Changing a helical minibinder against chorismate mutase

The starting design is a 90-residue minibinder that lays two helices against a largely helical target, chorismate mutase from Paracoccus subflavus. Everything said here about structure and binding comes from computed predictions, not measurements.

Target sequence: MNTLRAHIDALDEQVIGLLAQRHALIARAAQIKKQIGLPARIDDRVEEVVANAGRHAALRGLDRTLIENIWRQLVEAAIAQEDRYLNGDRP

Starting binder: GSDEEEEREEELEKFLENLKEAANKAFNEANDLFDKFEKIISDRDDDDDDDDDDDEEIRDIADIIDDIEDKHQQLILEALLEIIDILDDG

Here is the predicted structure of the unmutated complex.
């Protein structure tokens, strides 16, 4: 029976929902930051955030390199989203 | 099936339910805070005669925004780690 597949499908749906929530929260954060003149999140903290995610993966005995690669893409995408809103729409 | 298989299924379902509850709560709290922030920013010249600390509130807003993003990001991390653990066979 496909019980494991059903759980993976449910987790996939949760991840997509979380990513959609994250996208919405970052968009609202960017709007507020623009109104009060704050910059996008600082790029030089990306490696600290990525390393923290890798440590959590290692604590669970998982492949930290894979997690760090995924997390870097997520964090960089979030920064790019804010940056596009804050700076990319300045004609 | 076996008790071991049933226990694992229950554990995964509980994880999914807890994750859903935490995600919805964090999302709703974040949006409530963002609504308050936008009102503060919009109303500070118009409605607020006792807000001597506008600059302090703006700096607090930045810190709270970062905290909101980090809290929600942790939920994504938890979900991703569980999926990879399942796919990586533990």

The binder's first helix runs along the target from Thr3 to Ile36. Its second helix covers part of the same stretch and also reaches target Arg41, His56 and Trp71. The contacts are mostly nonpolar, with salt bridges to target Arg28, Lys33 and Arg41. Each step changes the incumbent, the best design so far, and is judged against it.

1. Q: Binder Asp54, in the second helix, makes no lasting contact with the target. What does reversing its charge with Asp54→Arg do?

A: The change is predicted to be beneficial and is carried forward. Arg54 makes no lasting contact either, though binder Ile58 now meets target Leu38, and binder Leu75 replaces His72 against target Leu18. The site's contacts do not explain the gain, but a positive charge may ease repulsion within this very acidic part of the binder.

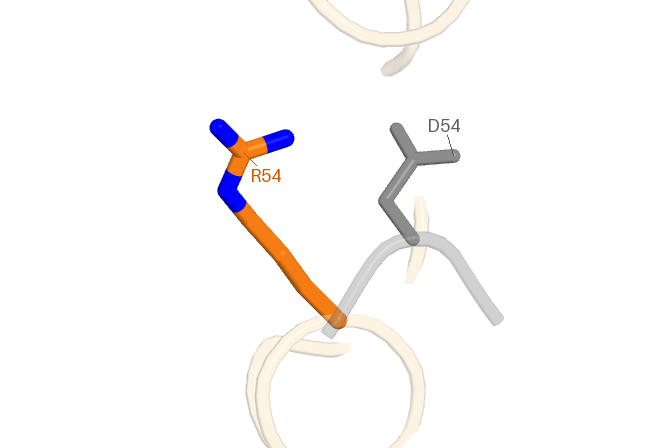
Asp54→Arg, with the old side chain gray and the new one orange; target residues, blue in these close-ups, are too distant to appear. Each close-up shows one of several predicted models, with close polar atoms joined by dashes; some don't hold up in repeat predictions, and the text doesn't count them.

2. Q: Binder Ala62 only grazes target Leu38. How does the much larger ring of Ala62→Phe fare?

A: It is predicted to be deleterious, so alanine stays. Phe62 does rest against target Lys33 and Leu38, while binder Leu75 leaves target Leu18. The ring may be too bulky to sit here without shifting the helix.

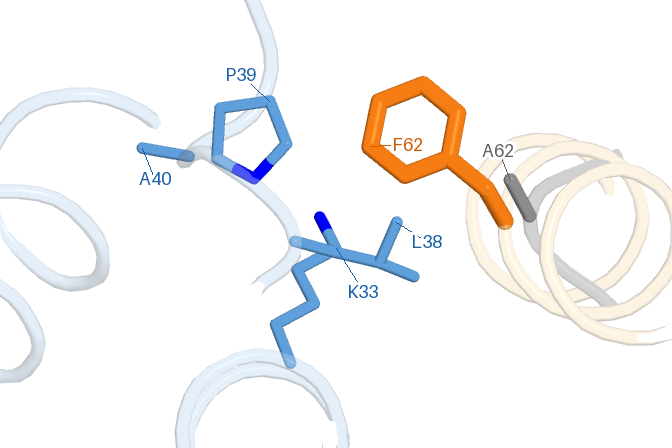
Ala62→Phe beside target Lys33, Leu38, Pro39 and Ala40.

3. Q: Binder Glu57 has no regular partner on the target, and binder Ile83 lies against target Leu11. What follows from making Glu57→Ile and Ile83→Arg together?

A: The pair is predicted to be beneficial, and both changes join the incumbent. Ile57 finds no partner. Arg83 keeps the contact with Leu11 and adds a salt bridge to target Asp12. Arginine plausibly suits this spot because its long stem can cover a leucine while its tip reaches an acid, but neither change is tried alone, so neither can take the credit.

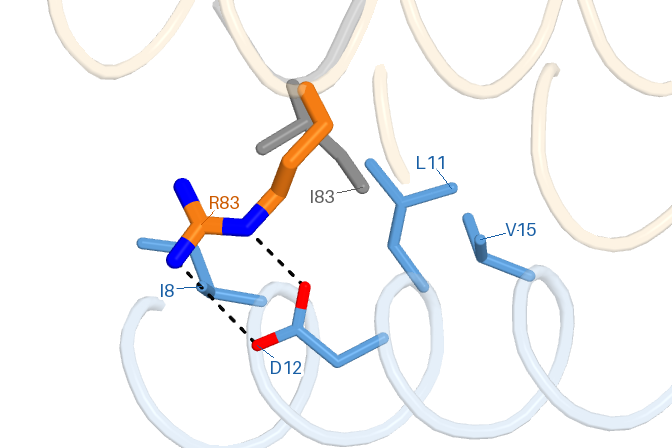
Ile83→Arg among target Ile8, Leu11, Asp12 and Val15.

4. Q: Binder Ala79 brushes target Leu11, Val15 and Leu18. What comes of Ala79→Val?

A: The predicted effect is deleterious, and the change is dropped. Val79 presses on Leu11 and Val15, but binder Leu19 loses target Leu18 and binder Ile76 loses target Arg22. A branched side chain may wedge the surfaces apart, and valine also favors a helix less than alanine does.

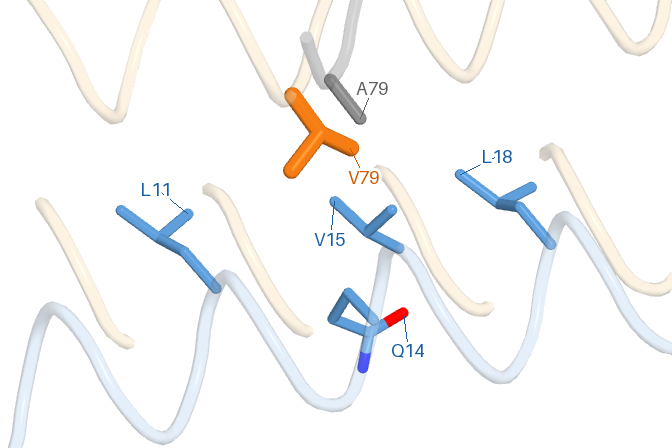
Ala79→Val near target Leu11, Gln14, Val15 and Leu18.

5. Q: Binder Leu12, in the first helix, rests on target His7. Does its isomer, through Leu12→Ile, behave any differently?

A: Isoleucine is predicted to be deleterious, so leucine remains. Ile12 still touches His7, but binder Leu16 no longer does, and binder Glu82 loses its salt bridge to target Arg60. Branching next to the backbone may disturb how the helices settle.

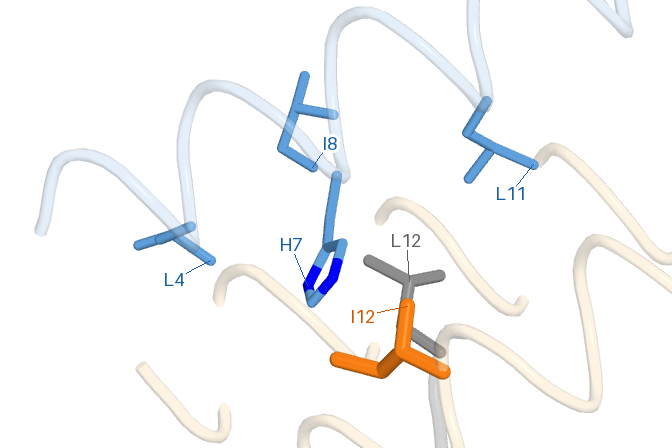
Leu12→Ile with target Leu4, His7, Ile8 and Leu11.

6. Q: Binder Ile61 sits against target Ile36. What happens with Ile61→Pro?

A: This change is predicted to be deleterious and is set aside. Pro61 keeps the Ile36 contact, yet binder Ile58 comes away from target Ile36 and Leu38, and binder Glu69 loses its salt bridge to target Arg41. Proline cannot donate a backbone hydrogen bond, so it probably distorts the second helix.

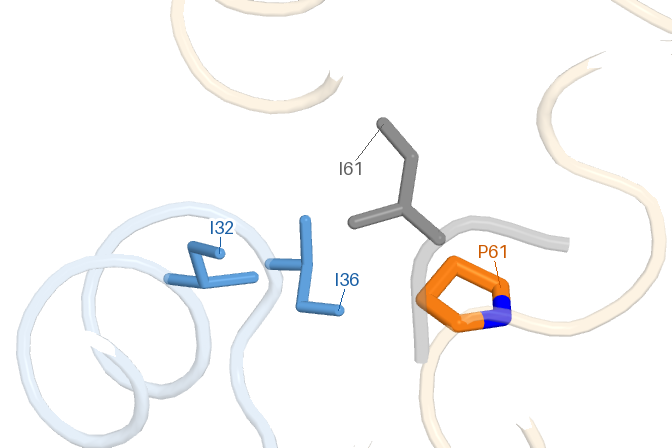
Ile61→Pro next to target Ile32 and Ile36.

7. Q: Near the binder's C-terminus, Asp88 touches Leu62 in a target loop. How does Asp88→Val compare?

A: The prediction is neutral, and the incumbent stands. Val88 touches the same leucine, while binder Leu80, Ile84 and Asp85 each give up a contact. Any advantage of a nonpolar partner for Leu62 may be offset by those losses.

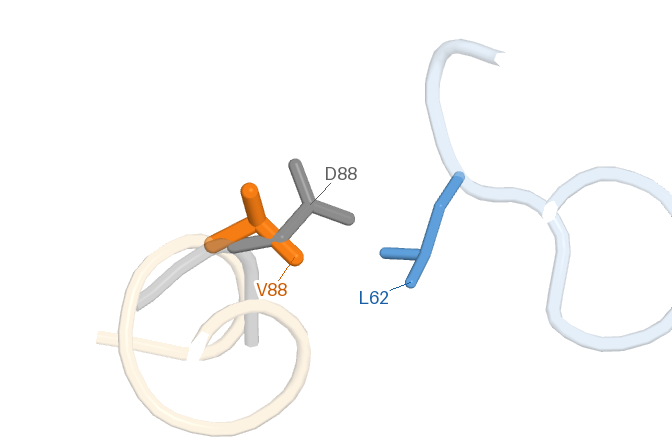
Asp88→Val beside target Leu62.

8. Q: Binder Leu81 nestles among target His56, Ala57, Arg60 and Ile67, and binder Ile86 touches target Ile8. What is the result of combining Leu81→Glu with Ile86→Tyr?

A: Together they are predicted to be deleterious, and neither is kept. Tyr86 reaches target Leu4 as well as Ile8. Glu81 touches only target Arg60 and Leu62, and forms no salt bridge. Putting a charge into a largely nonpolar pocket is a likely cost, although the tyrosine may contribute too.

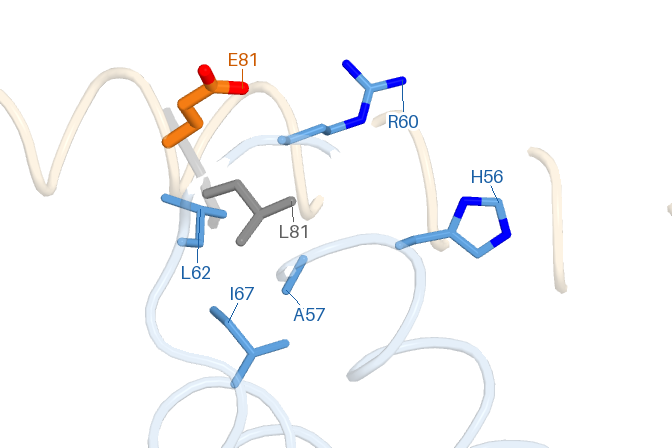
Leu81→Glu among target His56, Ala57, Arg60, Leu62 and Ile67.

9. Q: Binder His72 donates or accepts a hydrogen bond with target Gln21 and lies against target Leu25. What does His72→Phe bring?

A: It is predicted to be neutral, so histidine stays. Phe72 cannot make the hydrogen bond, but it spreads across target Leu18, Gln21, Arg22 and Leu25. Broader packing seems to make up for the lost polar contact.

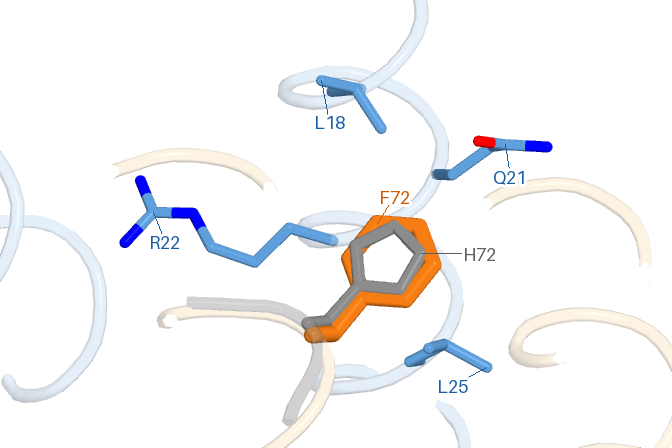
His72→Phe facing target Leu18, Gln21, Arg22 and Leu25.

10. Q: Binder Glu9 touches target Thr3, Leu4 and His7, and hydrogen bonds to the backbone of Leu4. How does Glu9→Leu turn out?

A: The swap comes out neutral in the prediction and is not adopted. Leu9 retains Thr3 and Leu4 but loses His7 and the hydrogen bond. At this edge of the interface, that bond may add little because water can take its place.

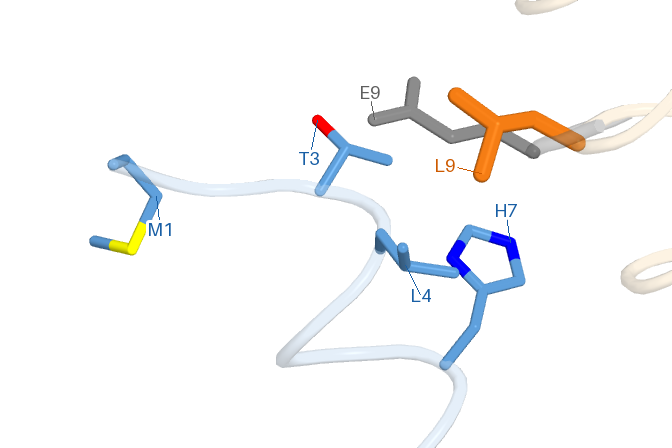
Glu9→Leu near target Met1, Thr3, Leu4 and His7.

11. Q: In the incumbent, binder Gln73 leans on target Trp71. What does shortening it with Gln73→Ala do?

A: Alanine is predicted to be beneficial and enters the incumbent. Ala73 still touches Trp71, and binder Asp66 gains a salt bridge to target Arg41, though binder Leu80 loses target Ile70. A small, helix-favoring residue probably fits here without the cost of burying a polar amide.

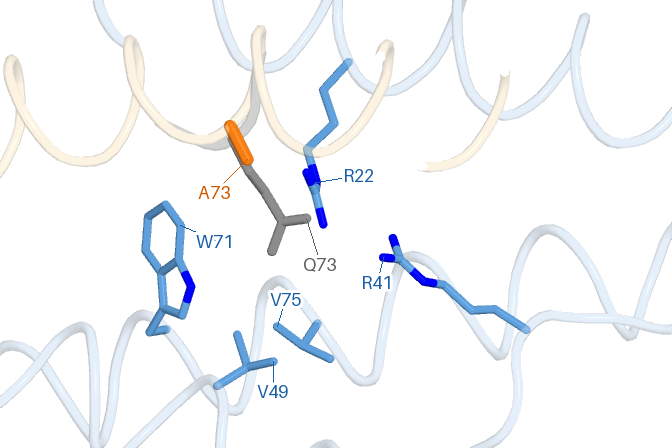
Gln73→Ala with target Arg22, Arg41, Val49, Trp71 and Val75.

12. Q: Binder Glu78 has no consistent contact with the target. Does Glu78→Asp, which keeps the charge, matter?

A: A deleterious effect is predicted, and glutamate is retained. Asp78 also stays clear of the target, but binder Ile84 loses target Leu66 and binder Asp85 loses target Leu62. Aspartate is a poorer helix former, which may loosen the end of the second helix.

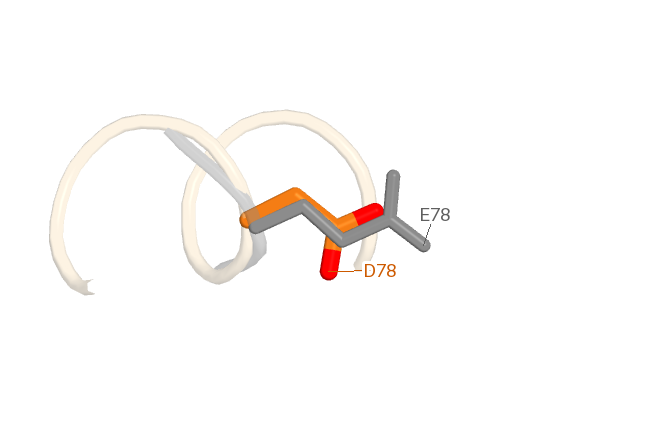
Glu78→Asp, with no target residue near enough to draw.

13. Q: Binder His72 now touches target Leu18, Gln21, Arg22 and Leu25, with a hydrogen bond to Gln21. Binder Leu77 lies against target Ala53, His56 and Trp71. How do His72→Phe and Leu77→Gly fare together?

A: The combination is predicted to be deleterious and is discarded. Phe72 covers the same residues without the hydrogen bond, while Gly77 loses the leucine's partners and only skims target Arg60 and Leu62. Since His72→Phe alone is neutral on the earlier incumbent in step 9, glycine is the likelier cause: it removes nonpolar packing and makes a helix more flexible.

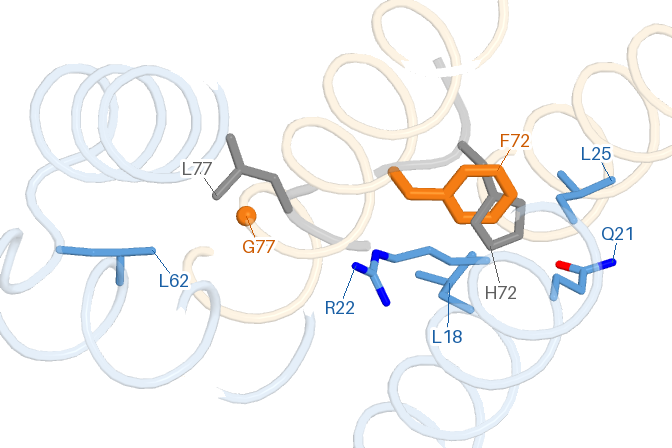
His72→Phe and Leu77→Gly, with the old binder overlaid on the new pose, beside target Leu18, Gln21, Arg22, Leu25 and Leu62.

14. Q: Binder Leu19 touches target Gln14 and Leu18. What is the effect of Leu19→Ile?

A: Neutral is the predicted outcome, leaving leucine in place. Ile19 keeps only Gln14, and the backbone hydrogen bonds from binder Leu16 and Lys20 to that residue disappear. Binder Phe15 gains target Leu11 and binder Asp85 pairs with target Arg60, which may balance the losses.

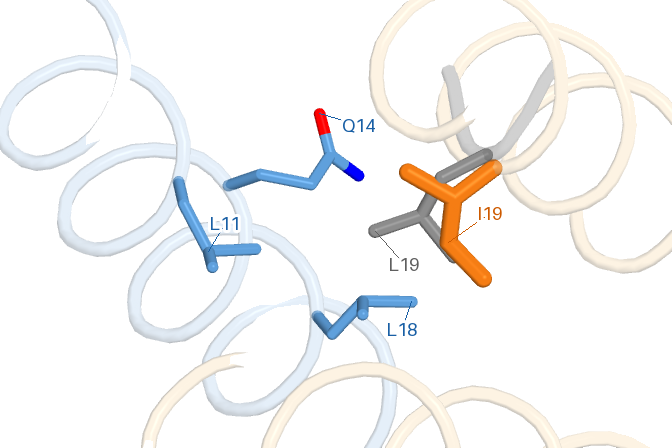
Leu19→Ile near target Leu11, Gln14 and Leu18.

15. Q: Binder Arg44, in the first helix, has no stable contact with the target. What about Arg44→Trp?

A: The change is predicted to be neutral and is left out. Trp44 does not engage the target, and the other contacts hold, so the large ring apparently has nothing to cover.

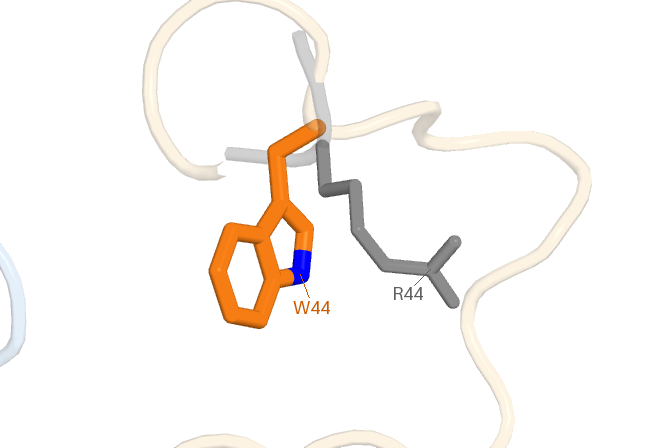
Arg44→Trp, with no target residue within drawing range.

16. Q: Binder Ile58 rests on target Ile36 and Leu38. How does the design respond to Ile58→Ala?

A: The predicted response is neutral, and the incumbent is unchanged. Ala58 makes only glancing contact with those residues, but binder Ile65 picks up target Ala29 and Lys33. That repacking may compensate for the missing bulk.

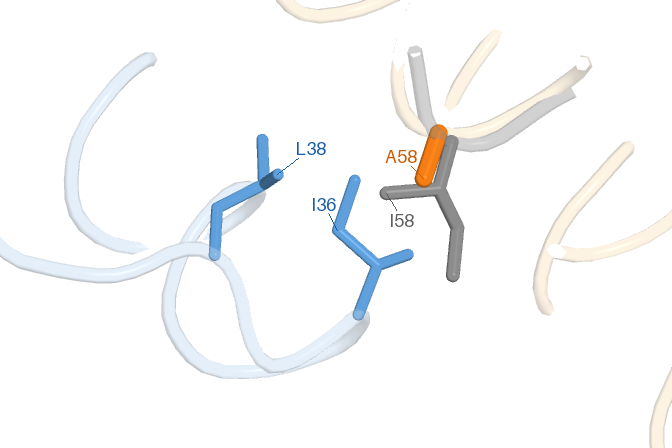
Ile58→Ala beside target Ile36 and Leu38.

The best design overall is the one from step 11, carrying Asp54→Arg, Glu57→Ile, Gln73→Ala and Ile83→Arg. It is predicted to be a large improvement on the start, and its interface is modelled with confidence.

Final binder: GSDEEEEREEELEKFLENLKEAANKAFNEANDLFDKFEKIISDRDDDDDDDDDRDEIIRDIADIIDDIEDKHAQLILEALLERIDILDDG

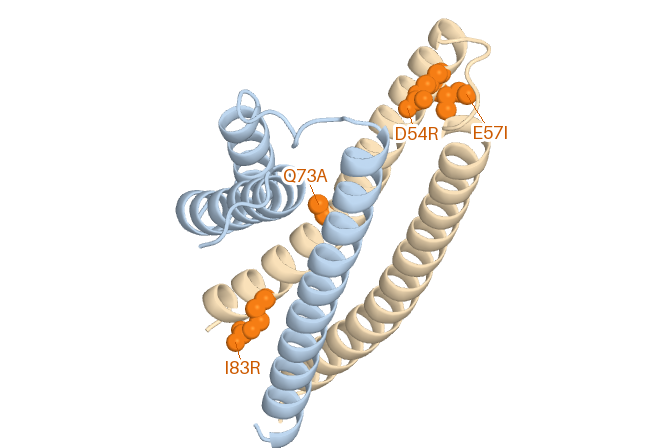
The whole final complex, with the target pale blue, the binder pale orange and the side chains that differ from the start as orange spheres.

For this target, the predictions favor two well-formed helices with a nonpolar face. In the first, binder Leu12, Leu16, Leu19, Phe27 and Phe34 follow the target from His7 to Ile32. In the second, binder Ile76, Leu77 and Leu80 gather around target Trp71, and Leu81 sits between target His56 and Ile67. Many of these positions are never varied, so their roles are inferred from the modelled structure.

Complementary charges border that face. Binder Asp35 and Glu38 pair with target Arg28, Asp66, Glu69 and Asp70 with target Arg41, and Glu82 with target Arg60. Binder Arg83, introduced together with Ile57, pairs with target Asp12. Away from the interface, arginine is favored over aspartate at binder position 54.

The predictions also favor alanine at binder positions 62, 73 and 79, and leucine over isoleucine at 12, while position 72 accepts either histidine or phenylalanine. Positions 9, 19, 44, 58 and 88 tolerate the replacements tried. They argue against extra bulk at 62 and 79, against proline at 61 and aspartate at 78 within the second helix, and, less certainly because the changes come in pairs, against glycine at 77 or an acid at 81.